Nanobody design against a bacterial STAS domain-containing protein

A tryptophan on a helix, flanked by nonpolar and charged side chains, marks the site considered here on the target, a bacterial STAS domain-containing protein. All structures and binding effects are computed predictions, not experimental measurements.

Target sequence: MPKVEVRISGAPEKEKIQSKLAFSAIVKGDVIIQSRLESDATLNDHLVWLWGMLKNERRFLKTLQAEGARISCHCTTSKREIHLLPNAAEMIHLLGIELIIETKSSS

Starting nanobody: QVQLQESGGGLVQAGGSLRLSCKASGIIVSRYDMTWYRQAPGKERELVALIYPNGRTSTVDSVKGRFTISRDNVQNTVYLEMNNLKPEDTAVYYCNAMVRMSEFDYWGQGTQVTVSS

Computed backbone of the complex, before any changes:
């Protein structure tokens, strides 16, 4: 099951960021927005959800990046084959963030 | 001129059901990622269900098995069927058409759903 989230690392004033971004949490010093879609959702579904929640915050995210924050979308999955559809790839491009896919072969 | 008009909200007892409708004009709903958002008082707006042009759907985990999004292409209408309603489902529900390549979506005005215990 893919776990998909946006991570904001290295930003000052994490509590201010957390209060501005819907459904975010501070986890181990990062601000995290985890996709809330059901567990059988695909990577594409999760990316559409994250896009829907974050697209109106694009300027804010750019400001954070200009201040030295690193912002990426992380997908953790045990699957060997991952389908990234063109629509979802475009959404990541428009958010201006890196997509990182971590595959785990062991429990 | 694009318009999305929600209807079907109201007051319902916990455990009850409602069906929301979103009638669209100015767009063809089967060509968009159509979604329902909700916003409870003092809370942030949440995307809760989506339907793709090919008819595939997804919902957030908190409403899985209770909410179903669907579409009638002849009536150009999107529905949200809500069953086993809980007080925490109380919110204004908004219909949304996601515009690809744009941050400016089309939005309805919202319809209130109130679930009493």
């Amino acid at each position: 099951m893919p776990k998909v989230e946006v991570r904001i690392s290295g930003a000052p004033e994490k509590e201010k960021i957390q209060s501005k971004l819907a459904f975010s949490a501070i986890v181990k010093g990062d601000v995290i927005i985890q996709s809330r879609l059901e567990s059988d959702a695909t990577l594409n579904d999760h990316l559409v959800w994250l896009w829907g929640m974050l697209k109106n915050e694009r300027r804010f995210l750019k400001t954070l990046q200009a201040e030295g924050a690193r912002i990426s979308c992380h997908c953790t999955t045990s699957k060997r084959e991952i389908h990234l559809l063109p629509n979802a790839a475009e959404m990541i491009h428009l958010l201006g963030i890196e997509l990182i896919i971590e595959t785990k072969s062991s429990s | 001129q694009v318009q999305l008009q929600e209807s079907g909200g109201g007051l319902v007892q916990a455990g009850g059901s409602l069906r929301l409708s979103c009638k669209a004009s100015g767009i063809i709903v089967s060509r968009y990622d159509m979604t329902w958002y909700r916003q409870a008082p003092g809370k942030e707006r949440e995307l809760v269900a989506l339907i793709y042009p090919n008819g595939r759907t997804s919902t957030v985990d908190s409403v899985k098995g209770r909410f179903t999004i669907s579409r009638d292409n002849v009536q150009n209408t999107v529905y949200l069927e809500m069953n086993n309603l809980k007080p925490e489902d109380t919110a204004v529900y908004y219909c949304n058409a996601m515009v690809r390549m744009s941050e400016f979506d089309y939005w309805g005005q919202g319809t209130q759903v109130t679930v009493s215990s």

Numbering is sequential along each chain and follows no antibody scheme. Nanobody framework residues L47 and V60 rest against that tryptophan, target W49, while the binding loops CDR2 and CDR3 reach other parts of the site. Each candidate makes replacements in the running best, initially the starting nanobody, and is compared with it.

1. What do R100E and S102A do together in CDR3? Result: Computed binding goes down sharply. R100 lies against target N87, whereas E100 finds no lasting partner. The backbone hydrogen bond from position 102 to target K55 disappears, as does the salt bridge from binder E103 to target R58. Neither replacement can be blamed alone.

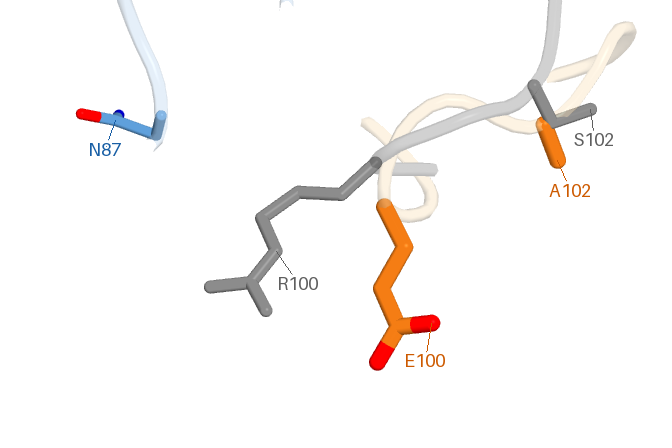
R100E and S102A are shown with target N87, with old side chains gray, new ones orange and target residues blue. In every panel, a dashed line is a polar contact in that particular model; the text goes by what most predictions agree on, which may be fewer bonds.

2. How does P53T in CDR2 fare? Result: The candidate ranks far lower and cannot be placed reliably on the target. P53 has no steady target contact, so contacts do not explain the loss. Proline's rigid ring may help shape the loop.

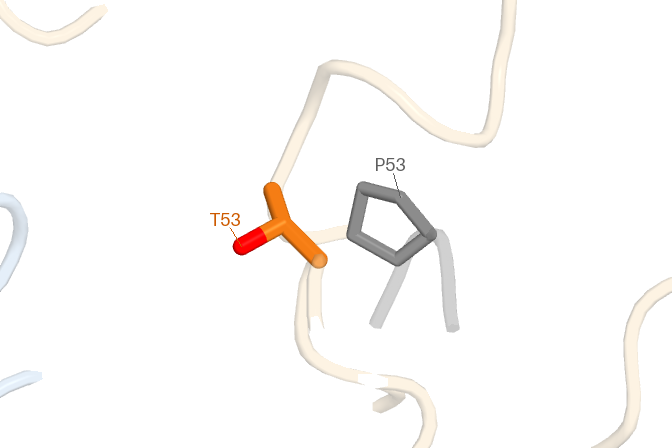
P53T is shown with no target residue close enough to draw.

3. What follows from V99M and D105Y in CDR3? Result: The pair is predicted to weaken binding greatly, and its placement is uncertain. V99 only grazes target K55, but D105 packs against that lysine and forms a salt bridge with it. Tyrosine lacks the negative charge, a plausible cause, although the longer methionine may also contribute.

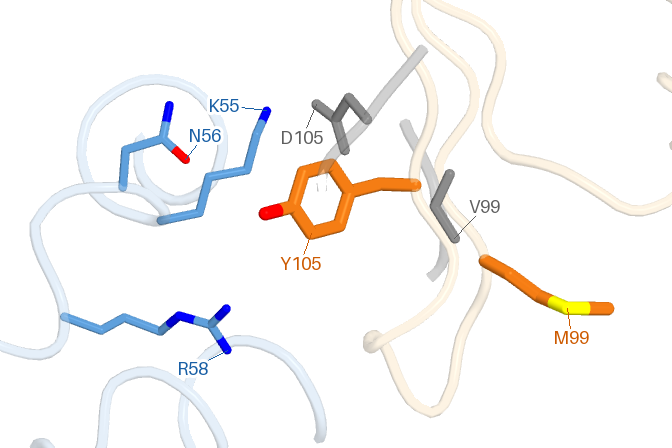
V99M and D105Y are shown with target K55, N56 and R58.

4. What is the effect of R56K in CDR2? Result: It is expected to reduce affinity greatly. R56 forms a salt bridge with target D45, while the lysine candidate has no dependable binding geometry. Both residues are positive, which suggests that arginine's reach or its broad hydrogen-bonding tip matters.

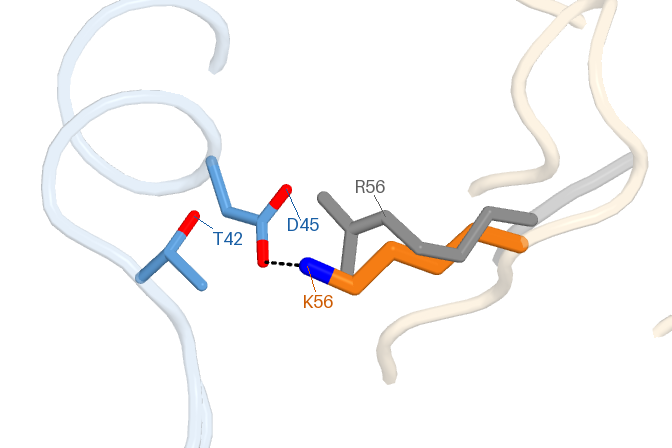
R56K is shown with target T42 and D45.

5. How do L50D and R56N in CDR2 compare with the running best? Result: The candidate ranks far lower, with no trustworthy arrangement on the target. Neutral asparagine cannot keep the salt bridge to target D45, and aspartate puts a charge where L50 brushes nonpolar target V48. Either could be costly.

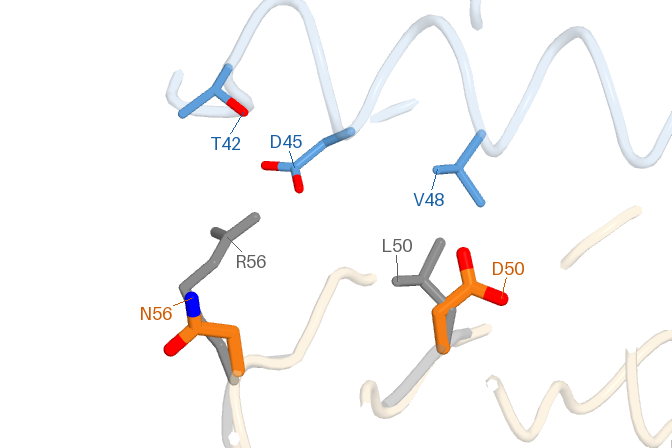
L50D and R56N, laid onto the earlier design's pose, are shown with target T42, D45 and V48.

6. What happens with R100I in CDR3? Result: Computed binding goes up, and this candidate becomes the running best. Position 100 trades packing against target N87 for packing against target M91, whose nonpolar side chain probably suits isoleucine. The salt bridge from binder E103 to target R58 is lost here too, so it appears dispensable.

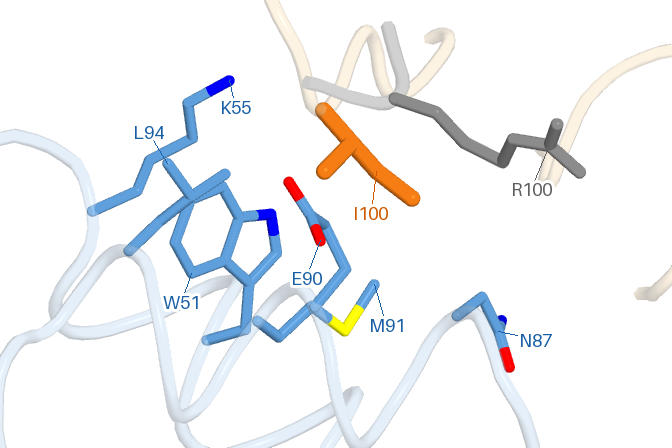
R100I is shown with target W51, K55, N87, E90, M91 and L94.

7. Where does T59D in CDR2 rank? Result: It ranks far lower. T59 hydrogen-bonds to target E38 through both backbone and side chain. Aspartate loses those bonds and sets a negative charge beside the glutamate, making repulsion a likely explanation.

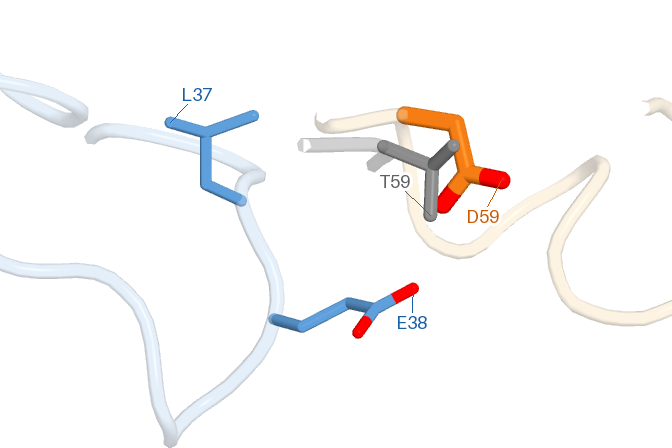
T59D is shown with target L37 and E38.

8. What does D105L do in CDR3? Result: This replacement is predicted to weaken binding severely, leaving no reliable model of the complex. D105 packs and pairs its charge with target K55. Leucine could offer packing but no salt bridge, so the charge seems important.

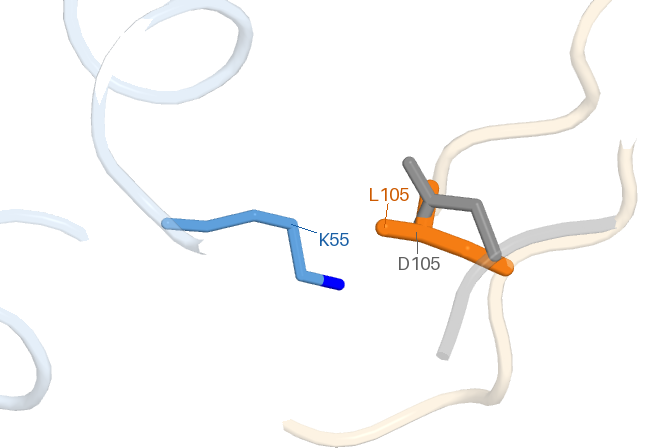
D105L, laid onto the earlier design's pose, is shown with target K55.

9. How does Y52T in CDR2 affect the design? Result: It is expected to enhance affinity and joins R100I in the running best. Tyrosine packs against and hydrogen-bonds to target D45, which threonine hardly reaches. Binder E46 also loses its salt bridge with target R36. However, binder D33 now packs against target V48, and binder L50 against target L37 and V48. The smaller side chain may let these neighbours settle closer.

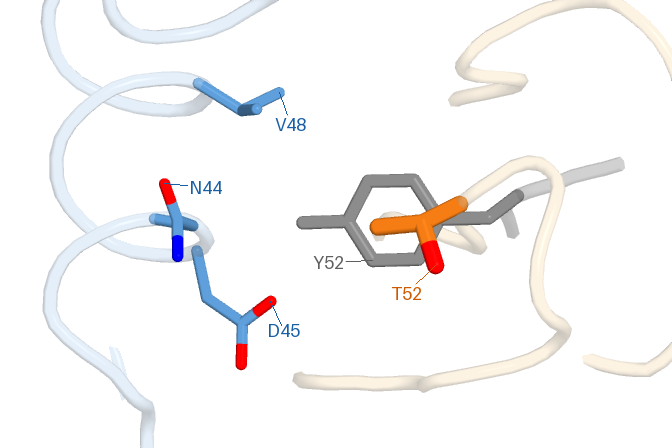
Y52T is shown with target N44, D45 and V48.

10. What comes of D105Q in CDR3? Result: Computed binding goes down steeply, and the nanobody's position becomes uncertain. Glutamine is polar but neutral, so it cannot reproduce aspartate's salt bridge with target K55. Together with the tyrosine and leucine candidates, this points to a need for negative charge.

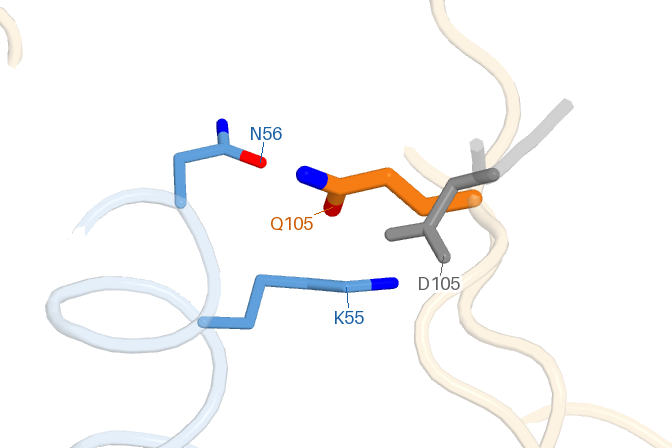
D105Q is shown with target K55 and N56.

11. How does M101L in CDR3 fare? Result: It ranks about the same, and the running best keeps methionine. Both side chains lie against target E90. Neither complements its charge, which may be why they are interchangeable.

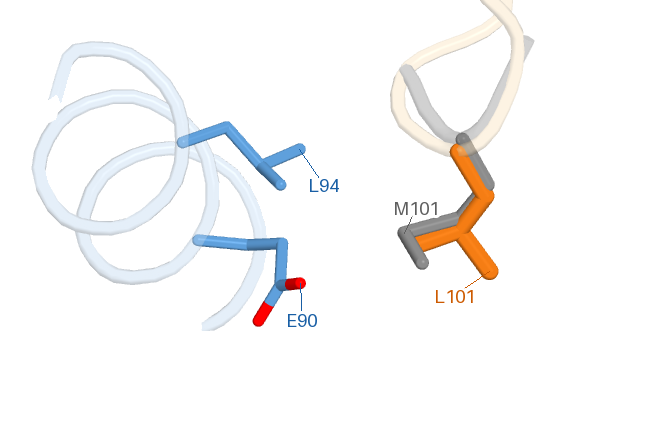
M101L is shown with target E90 and L94.

12. What happens when D33V in CDR1 accompanies V99E in CDR3? Result: The pair is expected to reduce affinity greatly. Position 33 loses its hydrogen bond to target N87 and most of its contact with target V48, while position 99 keeps its backbone bond to target K55. Binder I100 also loses its packing with target E90. New polar contacts to target F23, R36 and D45 apparently do not compensate, and the effects of the replacements cannot be separated.

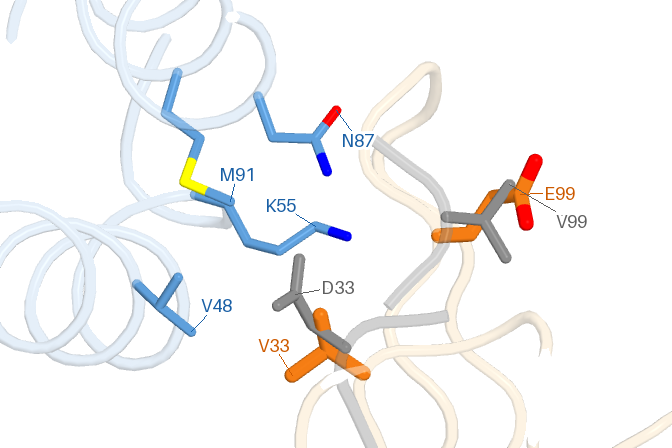
D33V and V99E are shown with target V48, K55, N87 and M91.

13. What is the effect of I100V in CDR3? Result: Computed binding is essentially unchanged, so isoleucine stays. Both residues pack against target E90 and M91, with valine touching target W51 in place of N87. Either branched nonpolar side chain seems to suit this patch.

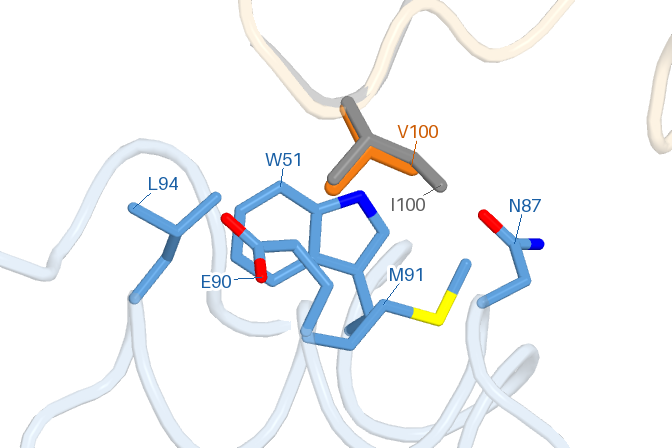
I100V is shown with target W51, N87, E90, M91 and L94.

14. Where does T59S in CDR2 rank? Result: It is about level with the running best and is not carried forward. Serine keeps the backbone hydrogen bonds to target E38 but loses the side-chain one. Set beside T59D, this suggests that backbone pairing without charge repulsion is what counts.

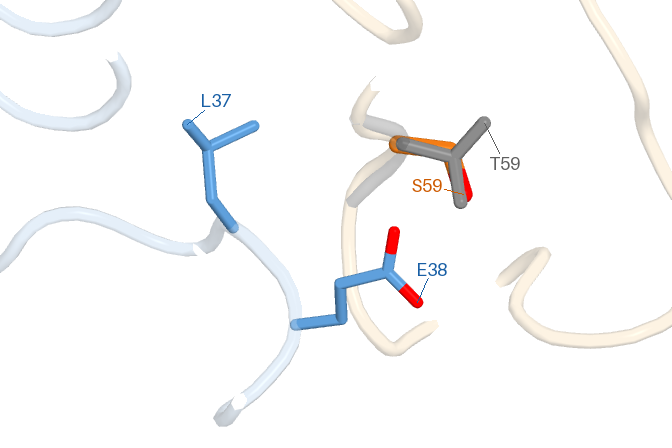
T59S is shown with target L37 and E38.

15. What does D33N do in CDR1? Result: Predicted affinity holds roughly steady, and aspartate is retained. Asparagine still packs against target V48 but drops the hydrogen bond to target N87, which therefore seems optional. Binder I100 shifts from target N87 to W51, and binder M101 loses contact with target E90.

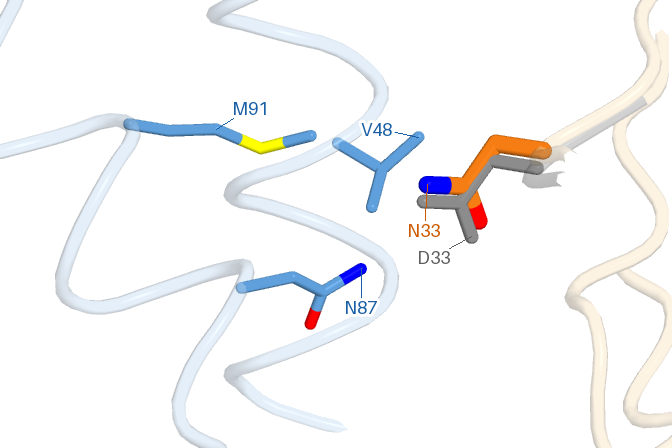
D33N is shown with target V48, N87 and M91.

16. How do S58A in CDR2 and M101R in CDR3 fare together? Result: They are predicted to strengthen binding, and both enter the running best. A58 keeps serine's packing against target L37 and adds target D45. R101 turns simple packing against target E90 into a salt bridge, and binder E46 regains its bridge to target R36. Charge pairing and closer packing may both help, but neither replacement is tested alone.

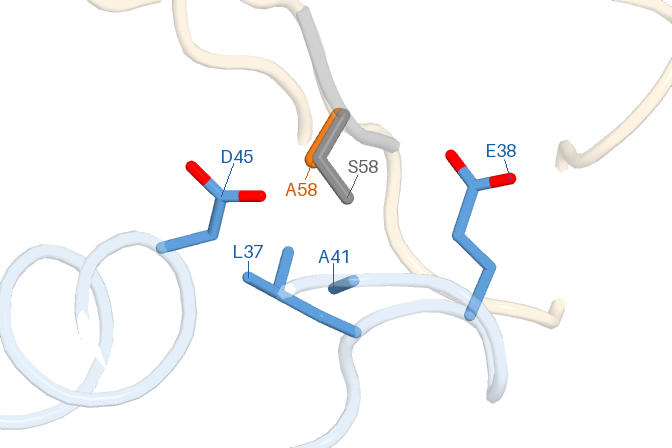
S58A is shown with target L37, E38, A41 and D45.

The overall best design carries Y52T, S58A, R100I and M101R. It ranks far higher than the starting nanobody, and its interface is predicted with confidence.

Final sequence: QVQLQESGGGLVQAGGSLRLSCKASGIIVSRYDMTWYRQAPGKERELVALITPNGRTATVDSVKGRFTISRDNVQNTVYLEMNNLKPEDTAVYYCNAMVIRSEFDYWGQGTQVTVSS

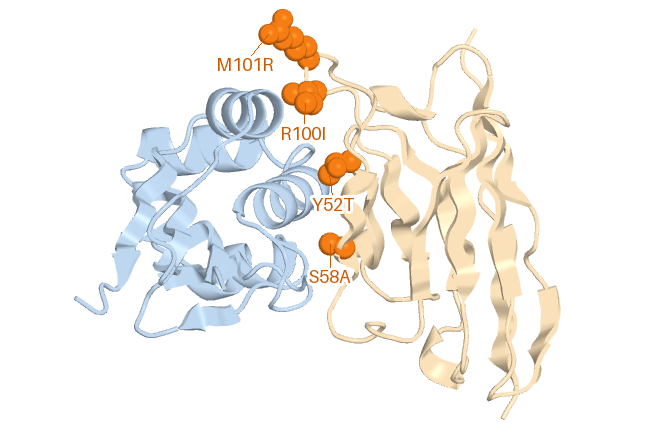
The whole final complex is shown with the target pale blue, the binder pale orange and side chains that differ from the start as orange spheres.

For this target, the predictions favor a nonpolar centre bordered by matched charges. Binder L47, L50, V60 and M98 cover target L37, V48, W49 and W51, while isoleucine or valine at binder position 100 meets target M91. Around them, the preferred binder residues are arginine at 56 for target D45, aspartate at 105 for target K55, and threonine or serine at 59 for backbone pairing with target E38. Threonine is favored over bulky tyrosine at 52, and alanine at 58 is favored in combination with arginine at 101, which faces target E90.

The predictions argue against placing a negative charge beside target E38, removing the charge of binder D105, or exchanging binder R56 even for lysine. They also favor keeping proline at binder position 53 and avoiding the tested combinations that bring acidic side chains to binder positions 50, 99 or 100.